# Side-chain swaps in a minibinder against tRNA 2-thiouridine synthesizing protein B

## The starting design

The starting design is a 65-residue minibinder that rests its third strand and its helix against tRNA 2-thiouridine synthesizing protein B from Paraferrimonas haliotis. Every structure and binding outcome here is computed, not measured.

Target sequence: MILHRINTAHTESNGLDVCLTYLNDNDTLVLAQNAVVCACMPSLKQRLSGLSVKIMSDDLTARGLQHKLTIDAELIDDSQFVELCASHNKVITW

Starting binder: GRRPKKATTFITPRPDGSSDASIGLFDADSRFVRMLPVMSANRPFTPEDLAEIERYERAVRALIQ

Backbone model:
């Protein structure tokens, strides 16, 4: 199991696109920093639906996006993120 | 296994330009318990990445008490 992390918005880089080509069924995707915007874009809803997506809650709140989510994904804090790291074999940032 | 009581962050830049960050866990006698990877990128870490890693070290320390 790999924990995939992206930290740029889809409009800033192809990090999400590349990540999705490598993401396996048991992997987790964490949206961090500017990447939390991806969870608020209707154009990305279909691609993200059905994936194990987690969103860094503090990054979402810092951008005023806590009420703009277009997907049903778990919001996590720093402690939950480190627990995910402990349960995955590798952590990759795109 | 031994109970972790201490945490230390290891940030490793590599010759190919990639970077890793792990939190090493140690018991009360400073013996190694495990390594917890928290970030790996095919590029250098940004200042925001480094601040995020620092937050993860604090979260780990709170969890191992």
């Amino acid at each position: 199991m790999i924990l995939h992390r992206i930290n740029t918005a889809h409009t800033e880089s192809n990090g999400l696109d590349v990540c999705l080509t490598y993401l396996n069924d048991n992997d987790t995707l964490v949206l961090a920093q500017n990447a939390v915007v991806c969870a608020c874009m209707p154009s990305l809803k279909q691609r993200l639906s059905g994936l194990s997506v987690k969103i860094m809650s503090d990054d979402l709140t810092a951008r005023g996006l806590q009420h703009k989510l277009t997907i049903d994904a778990e919001l996590i804090d720093d402690s939950q993120f480190v627990e995910l790291c402990a349960s995955h074999n590798k952590v990759i940032t795109w | 296994g031994r109970r972790p009581k201490k945490a230390t962050t290891f940030i490793t830049p590599r010759p190919d330009g990639s970077s890793d960050a792990s939190i090493g866990l140690f018991d009360a006698d400073s013996r190694f318990v495990r390594m917890l990877p928290v970030m790996s990128a095919n590029r250098p870490f940004t200042p925001e990445d480094l601040a995020e890693i620092e937050r993860y070290e604090r979260a780990v320390r709170a969890l191992i008490q």

On the binder's third strand, Leu36 and Val38 cover target Cys85, and Ser40 pairs backbones with target Thr93. The binder's helix begins with Glu48, Asp49 and Glu52, which face a polar target patch around Arg5, Asn7 and Gln33. Further along, binder Arg55 forms a salt bridge with target Asp78, while binder Tyr56, Ala59, Val60 and Leu63 lie along the target helix carrying Ser79, Phe81 and Val82.

Each candidate is built on the incumbent, the best design so far.

## S19E/R34A

Benchmarked against the incumbent, S19E/R34A ranks lower for predicted binding. Binder Ser19 has no stable contact and Arg34 only grazes target Ala86, yet the candidate finds no reliable pose. The contacts do not explain this.

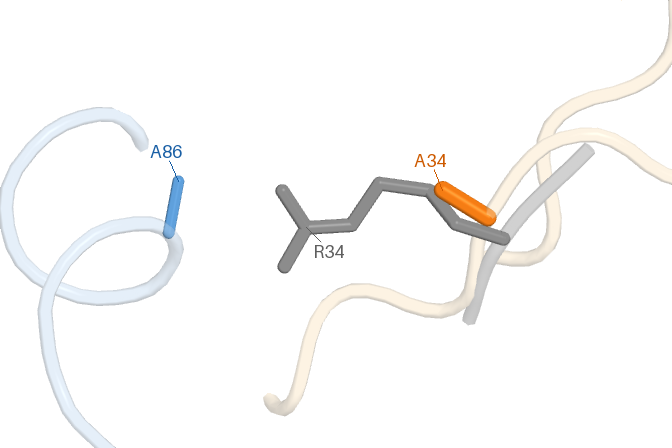
R34A near target Ala86, overlaid on the earlier pose, with the old side chain gray, the new one orange and the target blue. In every panel, a dashed line is a polar contact in that particular model; only those that persist from model to model count as bonds in the text.

## N42Y/R43M/E48F/L63F

It would seem that N42Y/R43M/E48F/L63F lowers predicted affinity. Methionine cannot reproduce binder Arg43's hydrogen bonds to target Asn7 and Trp94, nor can phenylalanine replace Glu48's salt bridge to target Arg63. No dependable pose emerges, and the swaps cannot be judged separately.

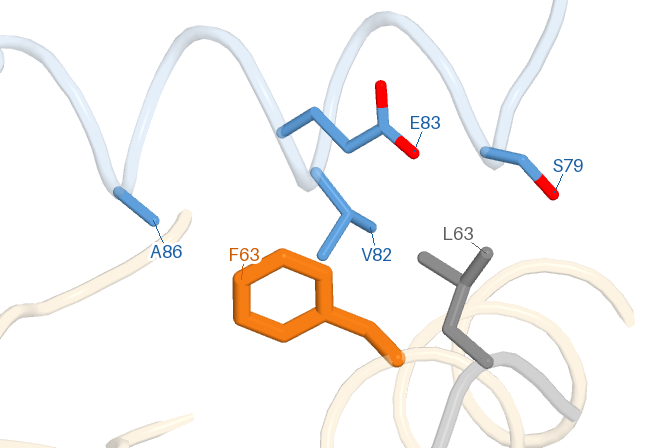
L63F beside target Ser79, Val82, Glu83 and Ala86.

## S30N/E52D

I'd call S30N/E52D a predicted winner, and it becomes the incumbent. Binder position 30 stays off the interface. The shorter Asp52 keeps the salt bridge to target Arg5 and the hydrogen bond to Gln33, though it sits near the like-charged target Asp59. Binder Met39 and Asp49 loosen their hold on target Arg5, and Tyr56 leaves target Met56. The contacts give no clear reason for the gain.

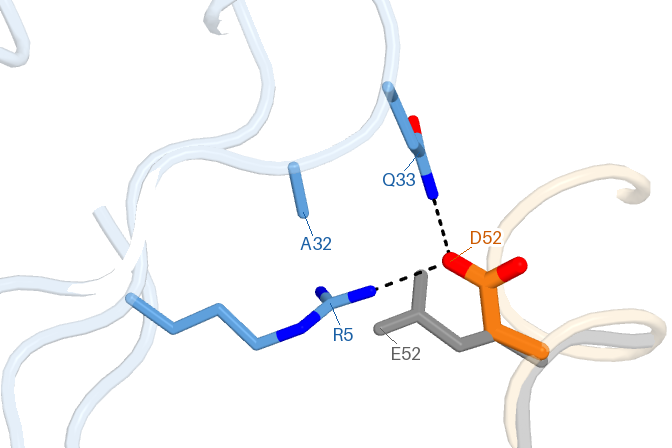
E52D with target Arg5, Ala32 and Gln33.

## L36A/M39K/E48D/L63A

Once L36A/M39K/E48D/L63A is introduced, the modelled interaction weakens. The binder shifts, and none of these positions holds a contact. Trimming both leucines removes nonpolar cover from target Cys85, Ala86 and Ser79, which may matter, as may bringing a lysine near target Arg5.

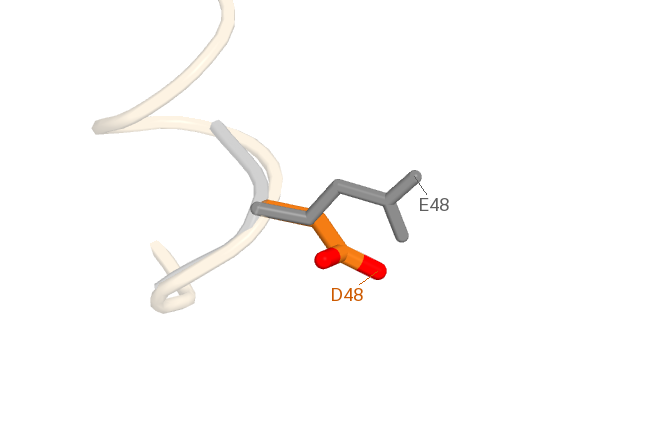
E48D, with the old binder laid onto the new pose.

## V38M/A41G/R55F/V60S

Predicted binding after V38M/A41G/R55F/V60S deteriorates sharply. In the incumbent, binder Val38 meets target Cys85, Val60 meets target Val82, and Arg55 pairs with target Asp78. The candidate sits differently and keeps none of these, plausibly because charge pairing and nonpolar fit are disturbed together.

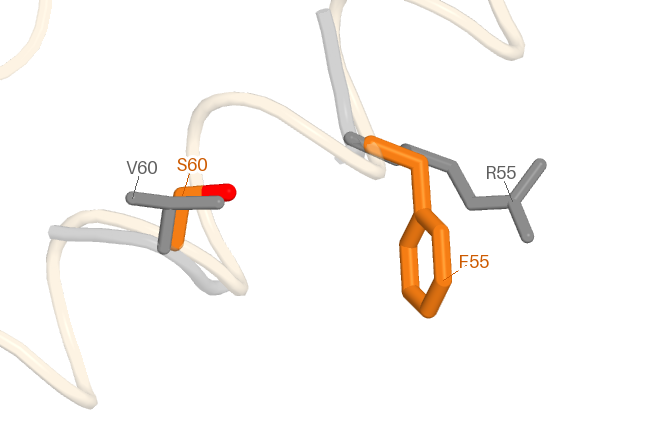
R55F and V60S, with the old binder laid onto the new pose.

## R55I

If R55I is introduced, the predicted verdict is severe impairment, with no trustworthy pose. Binder Arg55 both leans against target Asp78 and pairs with its charge. Isoleucine is short, branched and neutral, so this lone swap suggests that the site needs arginine's reach, its charge or both.

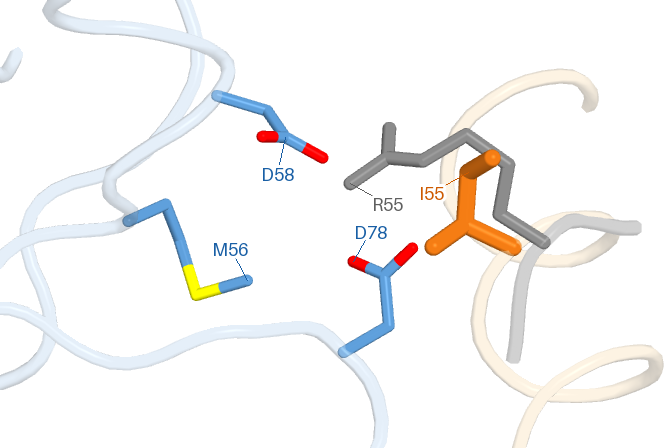
R55I overlaid on the earlier pose, near target Met56, Asp58 and Asp78.

## D49E/Y56W

Against the incumbent, D49E/Y56W ranks far lower for predicted binding and has no convincing pose. Binder Asp49 hydrogen-bonds to target Asn7 and Gln33, while Tyr56 hydrogen-bonds to target Arg5 and nestles against Asp78, Phe81 and Val82. Both replacements are larger, and tryptophan lacks the hydroxyl, so either could spoil a close fit.

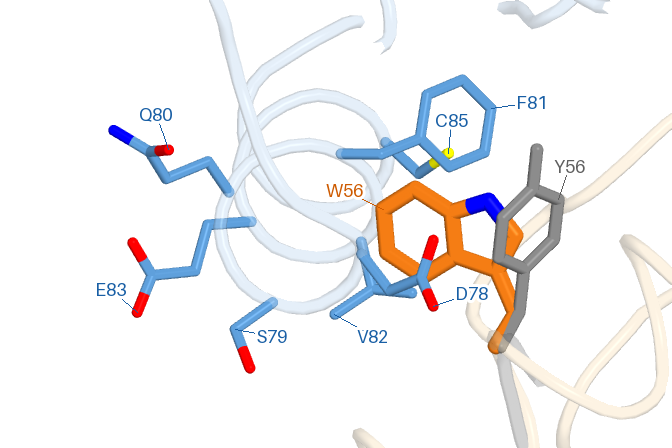
Y56W overlaid on the earlier pose, near target Asp78, Phe81 and Val82.

## R34V/R55V

It appears that R34V/R55V leaves predicted affinity much lower, and the binder fails to settle. Valines can supply neither binder Arg34's hydrogen bond to the target Ala86 backbone nor Arg55's salt bridge. Given R55I, position 55 alone could account for this.

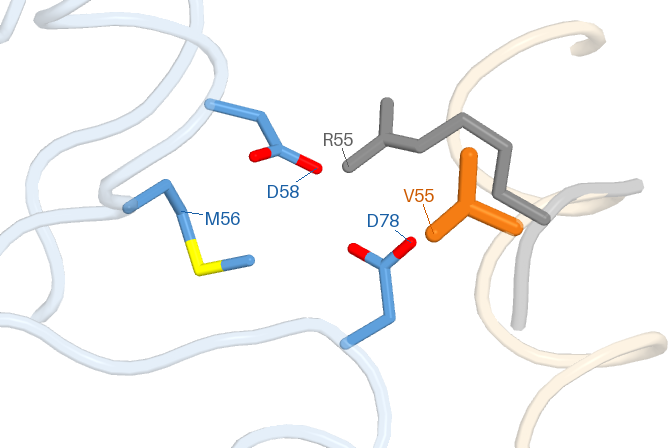
R55V overlaid on the earlier pose, near target Met56, Asp58 and Asp78.

## M39A

I'd call M39A a winner for predicted binding, and it is carried forward. Binder Met39 only brushes target Arg5, Val91 and Thr93, and alanine still skims the last two. Binder Ser40 gains another hydrogen bond to target Thr93, and Tyr56 now presses against target Arg5. Removing a bulky, loosely engaged side chain probably lets its neighbors seat better.

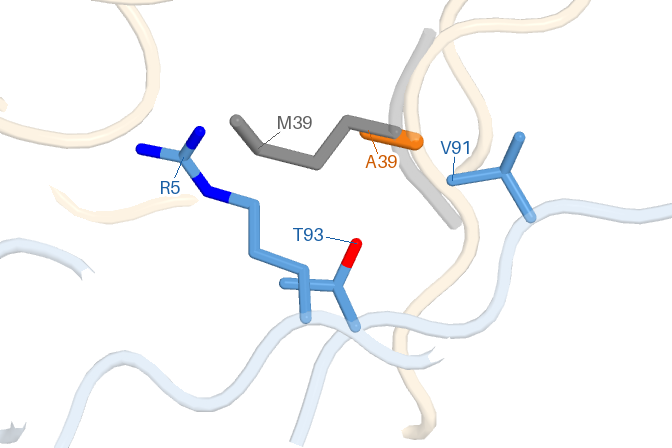
M39A with target Arg5, Val91 and Thr93.

## E48Q

With E48Q in place, the computed interaction weakens. Binder Gln48 still rests on target Gln33 and escapes repulsion from Asp59, but gives up the salt bridge to Arg63. Binder Ser40 trades a bond to target Thr93 for backbone pairing with Val91, and Arg55 comes near the like-charged target Arg5. Glutamine may simply offer too little in return for the lost charge pair.

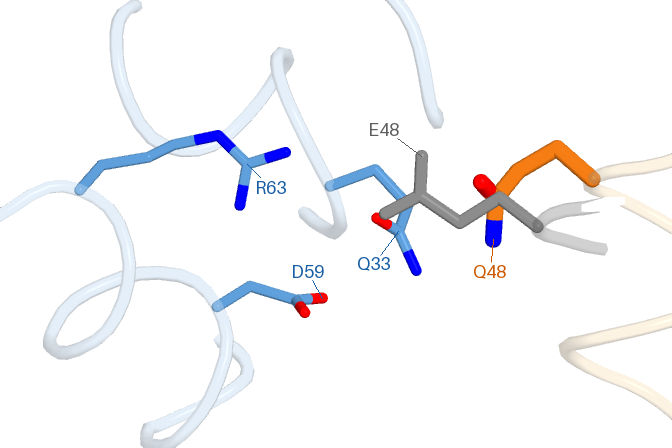
E48Q with target Gln33, Asp59 and Arg63.

## P37W/S40M/D52T/R55H

Modelled binding after P37W/S40M/D52T/R55H falls steeply. The binder relocates, losing Ser40's bonds to target Thr93 and the salt bridges to target Arg5 and Asp78. Threonine is neutral and histidine mostly so, making lost charge pairing a likely contributor, although the bulkier strand residues may also interfere.

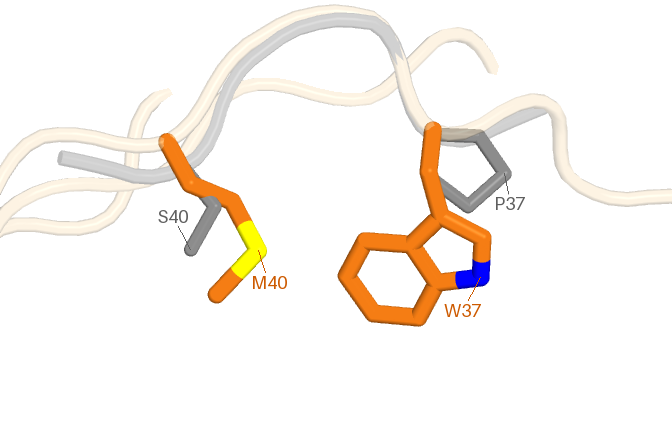
S40M and P37W, with the old binder laid onto the new pose.

## P37I/Y56A

If P37I/Y56A is introduced, the forecast is a major impairment. The pose changes and neither position holds the target. Binder Pro37 has only glancing contacts to lose, whereas Tyr56 spans target Arg5, Asp78, Phe81 and Val82. The missing ring is the likelier cause, though it is not tested alone.

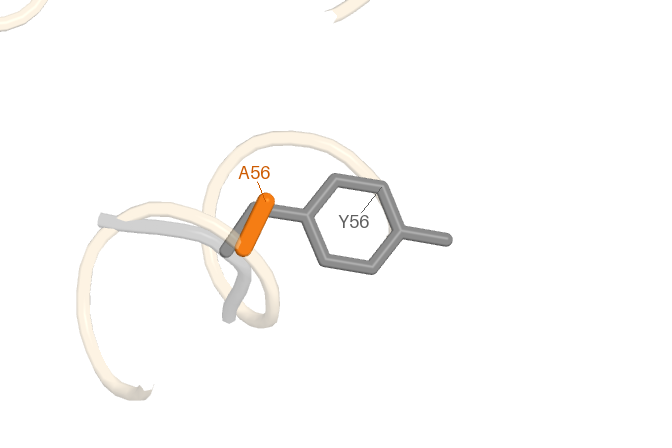
Y56A, with the old binder laid onto the new pose.

## L36E/V38Y/S40N/E48R

Benchmarked against the incumbent, L36E/V38Y/S40N/E48R ranks far lower for predicted binding. The binder moves and all these positions disengage. The swaps bring a charge and a large ring to the nonpolar patch at target Cys85, and a positive charge toward target Arg63. Any of these could be unfavorable.

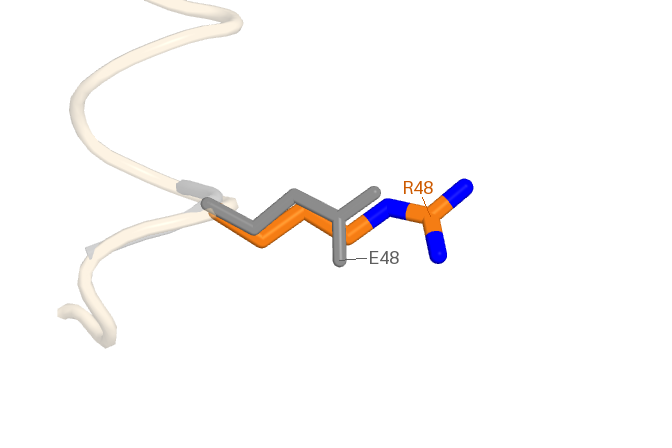
E48R, with the old binder laid onto the new pose.

## R55L

It would seem that R55L greatly lowers computed affinity. Binder Leu55 makes no lasting contact in the altered pose. Leucine lacks isoleucine's branch next to the backbone and suits helices well, so the shared loss points to the missing salt bridge with target Asp78.

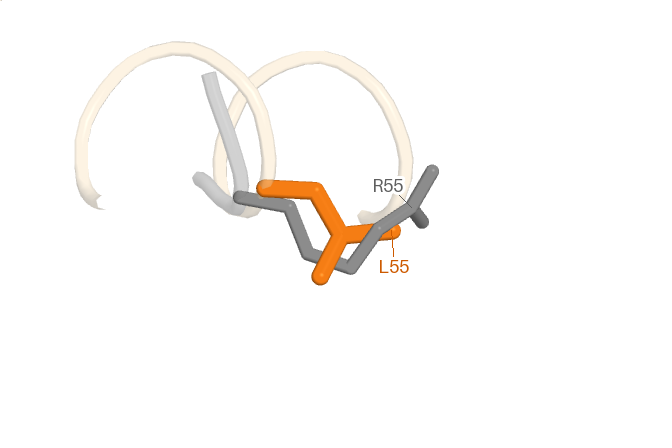
R55L, with the old binder laid onto the new pose.

## K5R/D20E/E48I/I64L

I'd call K5R/D20E/E48I/I64L a predicted winner, and it takes over as incumbent. Of these binder positions, only 48 touches the target. Isoleucine stays on target Gln33 and sheds both the Arg63 salt bridge and the Asp59 repulsion. Binder Ser40 gains bonds to target Val91 while dropping one to Thr93, Asp52 closes on target Arg5, and Asp49 loses its hydrogen bonds.

Glutamine also removes the charge at 48 but ranks lower, so neutrality alone is no explanation. Nonpolar packing may help, but the distant swaps could contribute too.

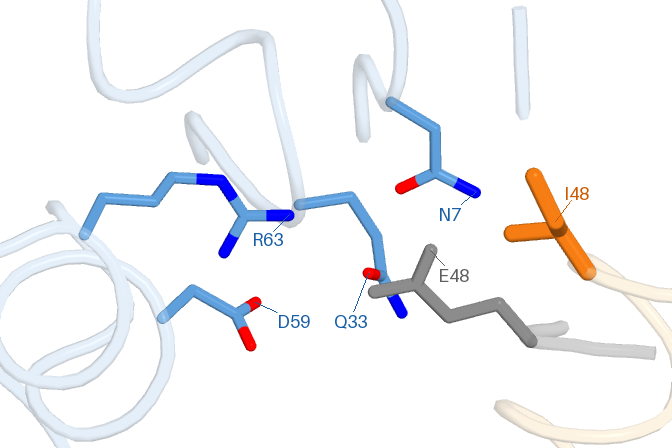
E48I with target Asn7, Gln33, Asp59 and Arg63.

## R55E

Once R55E is introduced, the predicted interaction weakens drastically. In the incumbent, binder Arg55 bridges to both target Asp59 and Asp78, despite lying near target Arg5. Glutamate would face those acids with a like charge, which probably explains why the binder shifts and position 55 loses contact.

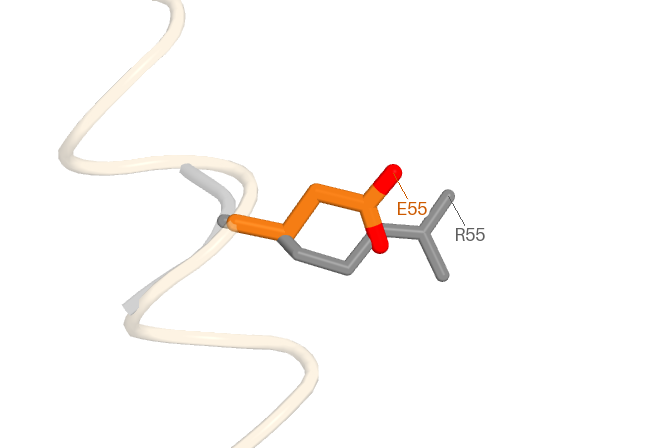
R55E, with the old binder laid onto the new pose.

## A39W/R55Y/Y56L/V60F

Predicted binding after A39W/R55Y/Y56L/V60F deteriorates greatly. The binder sits elsewhere, without Arg55's salt bridges, Tyr56's bond to target Arg5 or Val60's contact with target Val82. Bulk also returns at position 39. Losing the arginine could suffice, so little can be said of the other swaps.

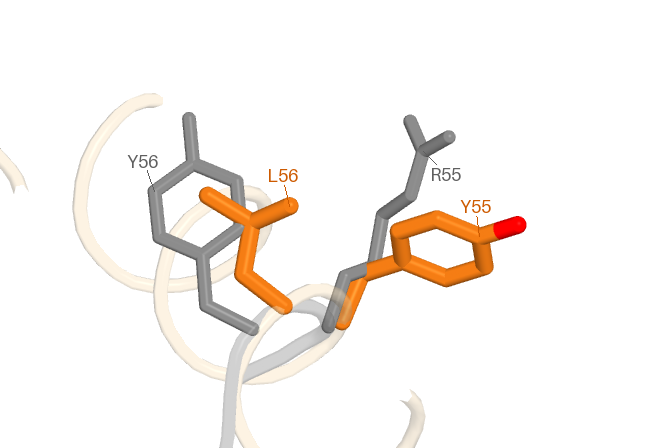
R55Y and Y56L, with the old binder laid onto the new pose.

## I48N/D52Y

If I48N/D52Y is introduced, the computed verdict is heavy impairment. Binder Asn48 hydrogen-bonds to target Gln33 where isoleucine packed. Tyr52 still touches target Arg5 but lacks aspartate's salt bridge and its hydrogen bonds to Asn7 and Gln33. Binder Ala59 also lifts off target Val82. The new bond apparently cannot repay these losses.

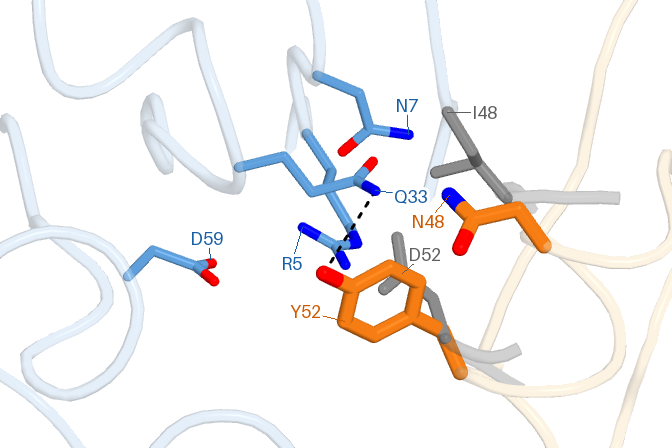
D52Y and I48N with target Arg5, Asn7, Gln33 and Asp59.

## S19E/A39P/I48E/D52E

Set against the incumbent, S19E/A39P/I48E/D52E ranks far lower for predicted binding, with no credible pose. The glutamates at binder positions 48 and 52 restore starting residues that once engaged the target. Proline lacks a backbone NH and may distort the strand beside binder Ser40, but the cause is not isolated.

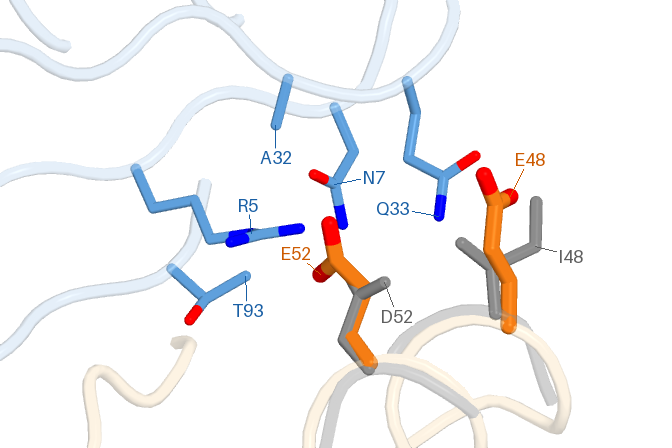
D52E and I48E overlaid on the earlier pose, near target Arg5, Asn7 and Gln33.

## The best design

The best design carries K5R/D20E/S30N/M39A/E48I/E52D/I64L. Its predicted binding is far better than the starting design's, and its interface is modelled with confidence.

Final binder: GRRPRKATTFITPRPDGSSEASIGLFDADNRFVRMLPVASANRPFTPIDLADIERYERAVRALLQ

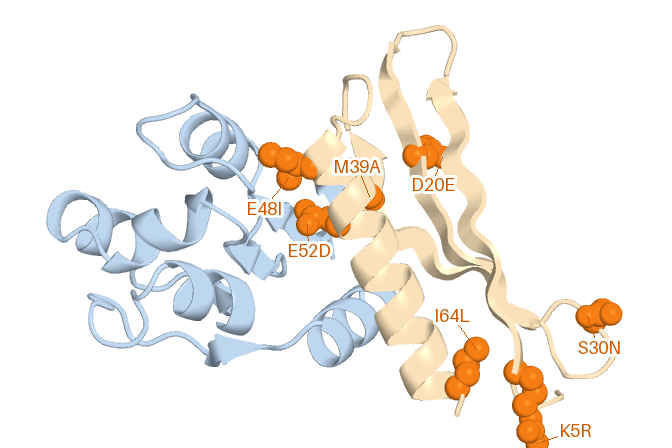
The final complex, with the target pale blue, the binder pale orange and side chains that differ from the start as orange spheres.

## What this target wants

The predictions most clearly favor arginine at binder position 55, reaching target Asp59 and Asp78. Every candidate that replaces it fares far worse, including lone swaps to nonpolar or acidic residues. They also favor an acid at 52, aspartate in the best design, to engage target Arg5, Asn7 and Gln33, and tyrosine at 56 to link target Arg5 with Phe81 and Val82. Support for these two comes from combined swaps.

Along the binder's strand, the models favor a small side chain at 39, with Ser40 pairing its backbone to target Val91 and Thr93. Binder Leu36 and Val38 give nonpolar cover to target Cys85, while Ala59, Val60 and Leu63 follow the target helix at Ser79 and Val82. At binder position 48, the best design sets isoleucine against target Gln33, whereas glutamine is predicted to do worse than glutamate.

On these predictions, the changes to avoid are removing the charges at 52 and 55, resizing Tyr56, and putting bulk or proline into the strand that pairs with the target.